Side-chain replacements in a nanobody directed at a Glomeraceae kinase-like protein

The target is a kinase-like domain-containing protein from the fungal family Glomeraceae, and the sequence used may represent a single domain.

Target sequence: MHRRLDFCSRIIRILGISFDEITKEYLFIMQYADGGDLRNYLKHHFSELTWEDHKIQLAYQVTEGIKYLHGENILHRDLHSKNVVIHKGEAKIIDLGIAKSTETETNLHSSVLGMIPYIDPKLLENCFYKYDKRSDIYSLGVLMWELSSGVPPFNNNDVKLLAIHLINGQREVPIPNTPEEYLKLYQSCWNREPAVRPSIEKVFNKLEKMLNIPTNTNDDNNDDYDDDDDDDDDDAINESLSDEEADPTINDLVLS

Starting nanobody: EVQLVESGGGVVQPGGSLRLSCVASRINARIRSIAWYRQTPGNQRDWLATIYFRGKTEYADSVKGRFTVSRDNAKNTVYLQMNSLRPEDTALYYCRDTVHGYWGQGTLVTVSS

Modelled complex:
Amino acid sequence: MHRRLDFCSRIIRILGISFDEITKEYLFIMQYADGGDLRNYLKHHFSELTWEDHKIQLAYQVTEGIKYLHGENILHRDLHSKNVVIHKGEAKIIDLGIAKSTETETNLHSSVLGMIPYIDPKLLENCFYKYDKRSDIYSLGVLMWELSSGVPPFNNNDVKLLAIHLINGQREVPIPNTPEEYLKLYQSCWNREPAVRPSIEKVFNKLEKMLNIPTNTNDDNNDDYDDDDDDDDDDAINESLSDEEADPTINDLVLS
Amino acid sequence: EVQLVESGGGVVQPGGSLRLSCVASRINARIRSIAWYRQTPGNQRDWLATIYFRGKTEYADSVKGRFTVSRDNAKNTVYLQMNSLRPEDTALYYCRDTVHGYWGQGTLVTVSS
């Protein structure tokens, strides 16, 4: 049973901020994660990771964290591999609520140039574009590619022109042997047009299906539970999750 | 939702052995990566071991060499074999589905003379 009451195991909260006088840096205090952040975890462990045991499961766990936030009408706004941590092989996303309320550089996508690959192209094109749940979905798509590759997106440093290329539709190239359904899913997430991007619920359900390999010849194999498209995902009108409504009034209650 | 059920706990003398089992309650729900944890009163749950669907295993230093995790995918079951048990191994033992984050109810192991 998943407890709604703040105990989402896929979210880690910032407990406080401290200052290291030796390095002159502010440090976030949070729960210990023995694998560090996902960026470094991939750097050191990628050769040991497989699709069946690790990569899809990590994507699922990150997605579960975002699903929790979106179900509470909270936008992450800064999803990237340094804001995901690994503990005992399980992923958690970092909740930046405290950092945002202190005016950190994470308020606008003006942070480090290395984070540009995760930013919704609509925001790269127009900084007054309203950030919504679909902007988080874009970042998730880039993260899913990063899980497939083990390296940061656009690692080879065309940084000054990268935003323009992303706005014009440039995306990272699929990695060989990426499972086809995983590939199609992350490509839909990073579509330039937010209306085409899936809801977090659809992403979650598709990843869960990838994890639930049928064990046997259970008759009636569950194709109908493949949603037979009746859920049509979050694009279904009855999904009036209002989250899709770039309707600014409803989707702003969390933060802005 | 898949529910996990641990079993095999009980009372054993120091130096003895027990084998715990972790099963999913739903027919045809395939369990994948499973971790074993234990908890003593007043403390957080301590990670002991993880087994992945394809059989790779990892162990905490505190139990390496004494505990062995294994799986029988045909029975959809994960086991924790505990040997050379000590009084400090007395705890409530849990399995966790590390993919979905589900916990079992726990099974009590008591090591005492």

The site combines a loop bearing target Glu52, Asp53 and His54 with helical residues, including Gln57, Tyr60, Gln61, Glu208, Leu211 and Asn212, and with Glu90 on a strand. Nanobody numbering is sequential along the chain. All structures and outcomes here are model predictions, untested by experiment. Each trial modifies the template, the best design up to that point.

The first trial makes Tyr52→Ser in CDR2, and this binder is predicted to bind far less avidly than the template. The tyrosine rests against target Asp53 and His54, a surface that serine is probably too small to cover. The variant cannot be placed reliably on the target, and tyrosine stays.

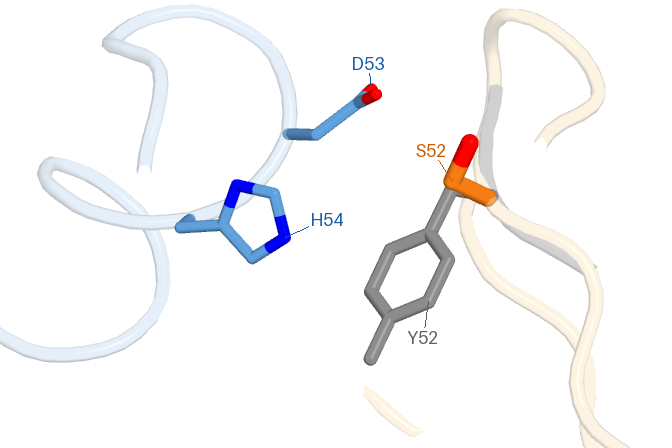
Tyr52→Ser is overlaid on the template's pose near target Asp53 and His54, with the old side chain gray, the new one orange and target residues blue. Throughout, dashed lines are the polar contacts of just the one model drawn; only those that persist from model to model count as bonds in the text.

Where Arg54→Ser is made, also in CDR2, predicted affinity climbs. Arginine forms a salt bridge with target Glu52 and a backbone hydrogen bond to Asp53. Serine gives up the bridge but keeps the backbone bond and adds a side-chain bond to Asp53. A short hydroxyl group may suit this spot better than a long, flexible cation. This variant becomes the template.

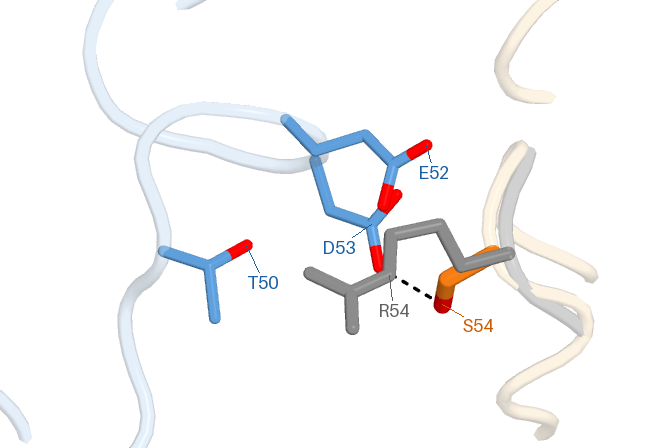
Arg54→Ser is shown with target Thr50, Glu52 and Asp53.

With Phe53→Asp introduced next door, modelled affinity falls sharply. The ring lies against target Glu52 and Pro214. Aspartate preserves the backbone bond to target Asp53, but loses the ring's contacts and sets a negative charge near Glu52, where it is presumably repelled. Phenylalanine is retained.

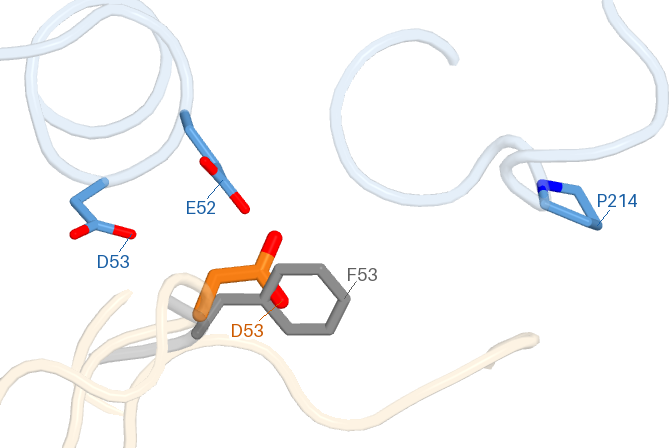
Phe53→Asp is shown with target Glu52, Asp53 and Pro214.

The net effect of Ser33→Thr + Phe53→Ala + Thr98→Ser + His100→Asn, spanning all three CDRs, is to leave predicted binding about as it was. Alanine only grazes the target loop, whereas the other new residues gain hydrogen bonds: Thr33 to target Gln57, Ser98 to Glu90 and Arg10, and Asn100 to Tyr60. Gains may offset losses, but the contributions cannot be separated, and none is carried forward.

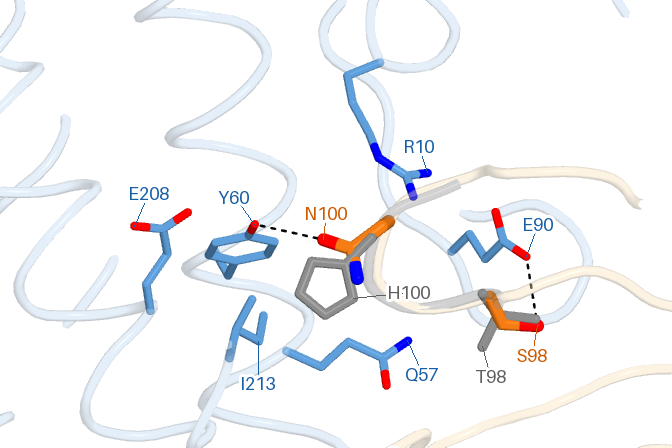
Thr98→Ser and His100→Asn are shown with target residues including Arg10, Tyr60 and Glu90.

After His100→Arg in CDR3, the modelled interface is plausibly more stable. Both side chains lie against target Tyr60, but arginine also reaches Glu208 for a salt bridge and Asn212 for a hydrogen bond. Its length and positive charge seem well matched to this helical surface, and it enters the template.

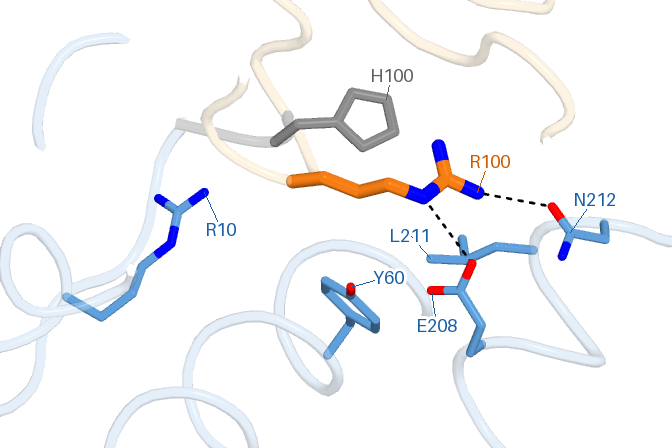
His100→Arg is shown with target Tyr60, Glu208, Leu211 and Asn212.

The binder with Lys56→Ser in CDR2 is expected to bind far less avidly than the template. Lysine merely brushes target Asp53, yet without it no dependable binding position emerges. So slight a contact does not explain the result, although attraction to the acidic loop may matter. Lysine is kept.

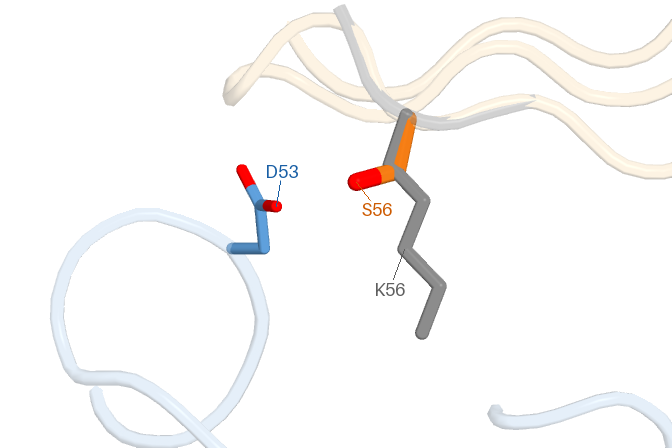
Lys56→Ser is overlaid on the template's pose near target Asp53.

Where Ala29→Lys + Arg32→Lys + Ser33→Met + Thr98→Ser are made, the first three in CDR1, computed affinity climbs. Lys29 forms a salt bridge with target Glu208, beyond alanine's faint contact with Asn212. Lys32 exchanges arginine's bond to the backbone of target Leu211 for a salt bridge with Glu52. Met33 reaches target Gly89, and Ser98 adds a hydrogen bond to Glu90. The nanobody also shifts, so that its Arg30 leaves target Asn212 for Glu52 and Pro214, and its framework Trp47 meets Lys88. Better charge pairing is a likely contributor, though no single replacement can be credited. All four join the template.

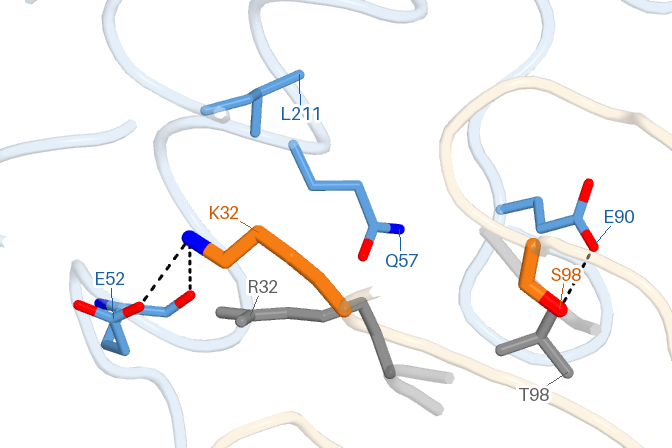
Arg32→Lys and Thr98→Ser are shown with target Glu52, Gln57, Glu90 and Leu211.

With Met33→Thr introduced, predicted affinity falls. Threonine gains a hydrogen bond to target Gln57 but loses methionine's contact with Gly89, and the salt bridges from binder Arg30 and Lys32 to Glu52 disappear. The longer, nonpolar side chain may help seat CDR1, and it stays.

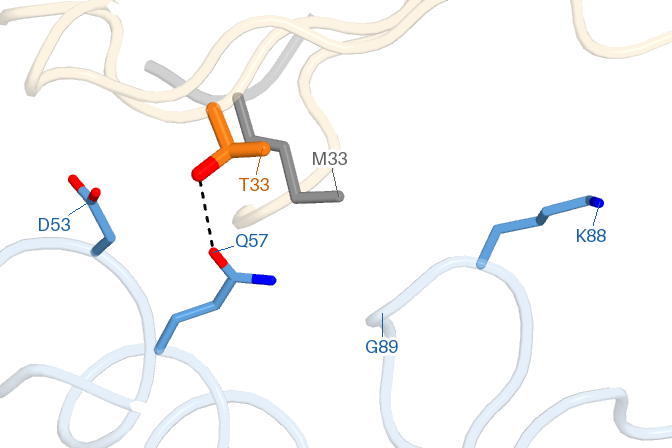
Met33→Thr is shown with target Asp53, Gln57, Lys88 and Gly89.

Arg100→Lys essentially leaves predicted binding unchanged. In the current template, arginine contacts target Tyr60 and bonds to Asn212. Lysine keeps the former contact and pairs with Glu208 instead, while the binder moves and the salt bridges of its Lys29 and Arg30 lapse. Either long cation apparently serves, and the template keeps arginine.

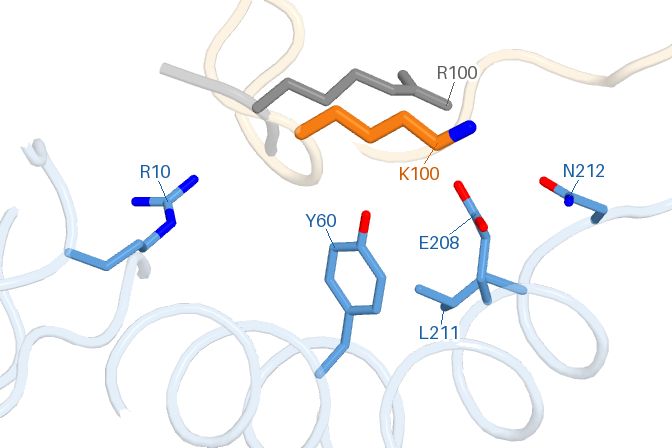
Arg100→Lys is shown with target Tyr60, Glu208 and Asn212.

After Ser98→Asn in CDR3, the predicted interface is plausibly less stable. Asparagine retains the backbone bond to target Gln61 and still touches Glu90, but no longer hydrogen-bonds to it. Binder Met33 and Trp47 also lose their contacts with target Gly89 and Lys88. The larger amide seems to fit less well than the hydroxyl, so serine remains.

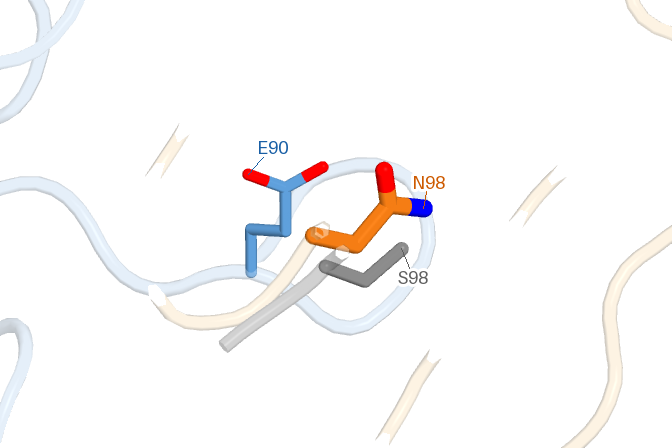
Ser98→Asn is shown with target Glu90.

The binder with Ser54→His should, by prediction, bind less avidly than the template. Histidine leans on target Glu52 and still hydrogen-bonds to Asp53, but the backbone bond to that residue is lost. Since serine also outperforms arginine, small size probably matters here, and serine is retained.

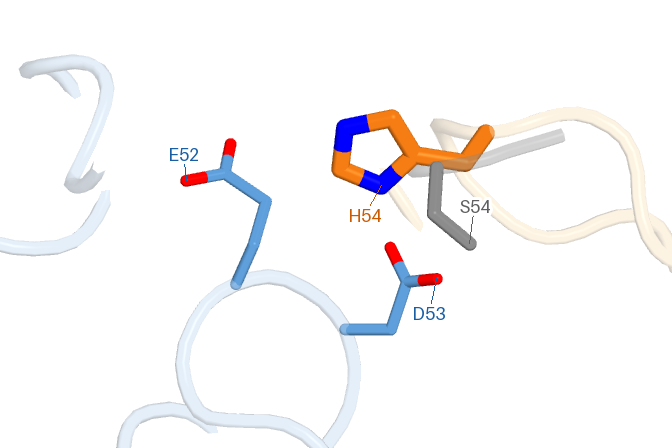
Ser54→His is shown with target Glu52 and Asp53.

Where Phe53→Asn is made, modelled affinity slips. Asparagine keeps contact with target Glu52 and even hydrogen-bonds to it, but the binder settles differently, and its Arg30 and Lys32 lose their salt bridges to that glutamate. The ring may help hold this arrangement. The penalty is milder than with aspartate on an earlier template, consistent with the amide's lack of charge. Phenylalanine stays.

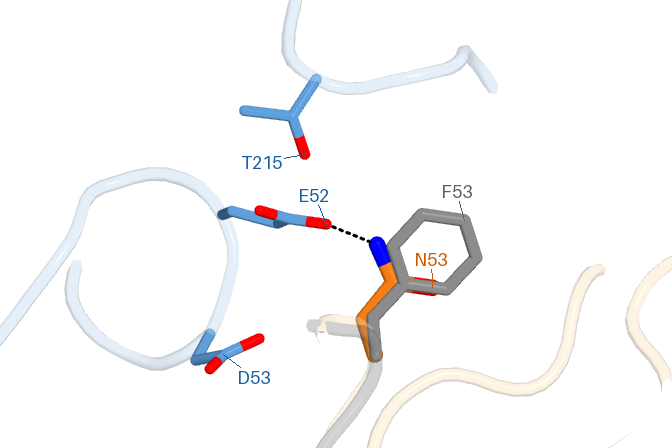
Phe53→Asn is shown with target Glu52, Asp53 and Thr215.

With Tyr52→Glu introduced, predicted affinity falls. Unlike serine, glutamate is modelled against both target Asp53 and His54, and it adds a hydrogen bond to the histidine. However, its carboxylate sits near that of Asp53, and repulsion probably outweighs the new bond. The template keeps tyrosine.

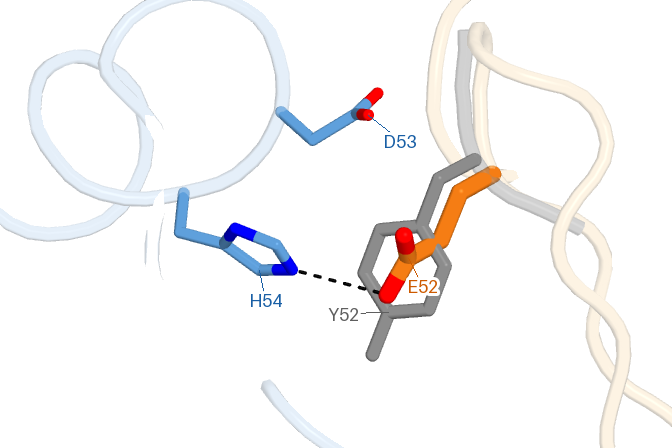
Tyr52→Glu is shown with target Asp53 and His54.

The effect of Arg100→Thr is to reduce predicted binding greatly. Threonine loses the bond to target Asn212 and only skims Arg10, Tyr60 and Glu64. The binder is repositioned, and its Lys29 and Arg30 lose their salt bridges. Given that lysine is tolerated, threonine probably lacks the reach and charge that help anchor CDR3, and it is not adopted.

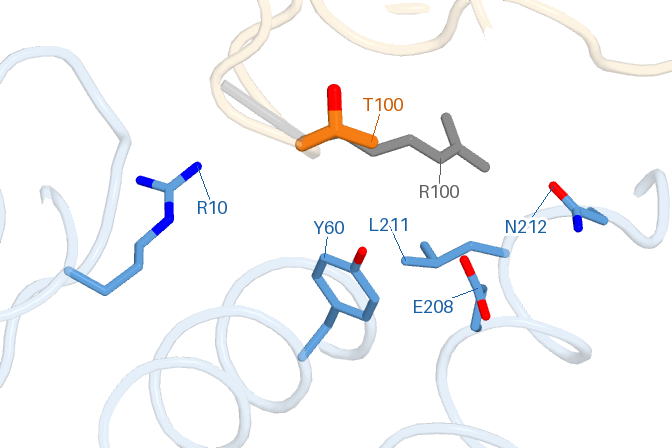
Arg100→Thr is shown with target Arg10, Tyr60, Glu208 and Asn212.

The best design overall is the template from the seventh trial, carrying Ala29→Lys + Arg32→Lys + Ser33→Met + Arg54→Ser + Thr98→Ser + His100→Arg. Its interface is modelled with confidence, and it is predicted to bind far better than the starting nanobody.

Final nanobody: EVQLVESGGGVVQPGGSLRLSCVASRINKRIKMIAWYRQTPGNQRDWLATIYFSGKTEYADSVKGRFTVSRDNAKNTVYLQMNSLRPEDTALYYCRDSVRGYWGQGTLVTVSS

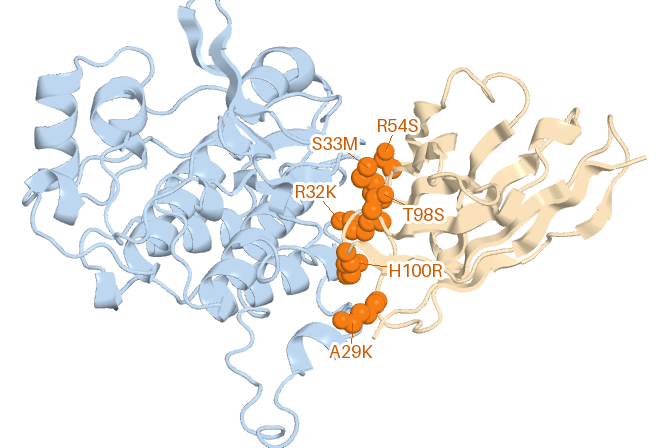
The final complex is shown with the target pale blue, the binder pale orange and side chains that differ from the start as orange spheres.

The predictions favor a binder that meets this target's acidic residues with positive charges and small hydroxyl groups. In CDR1, Lys29 pairs with target Glu208, and Arg30 and Lys32 with Glu52, although these are not tested individually, while position 33 prefers methionine to threonine. CDR2 does best with aromatic rings at 52 and 53, serine at 54 facing target Asp53, and lysine at 56. In CDR3, the preference is for serine at 98 beside target Glu90 and a long cation at 100 against Tyr60, with the unvaried Arg96 and Val99 supplying a salt bridge and nonpolar contact, respectively. The predictions disfavor carboxylates near target Glu52 and Asp53, bulk at binder position 54, and serine at 52 or 56 or threonine at 100. They also caution against gaining a local hydrogen bond at the expense of neighbouring salt bridges.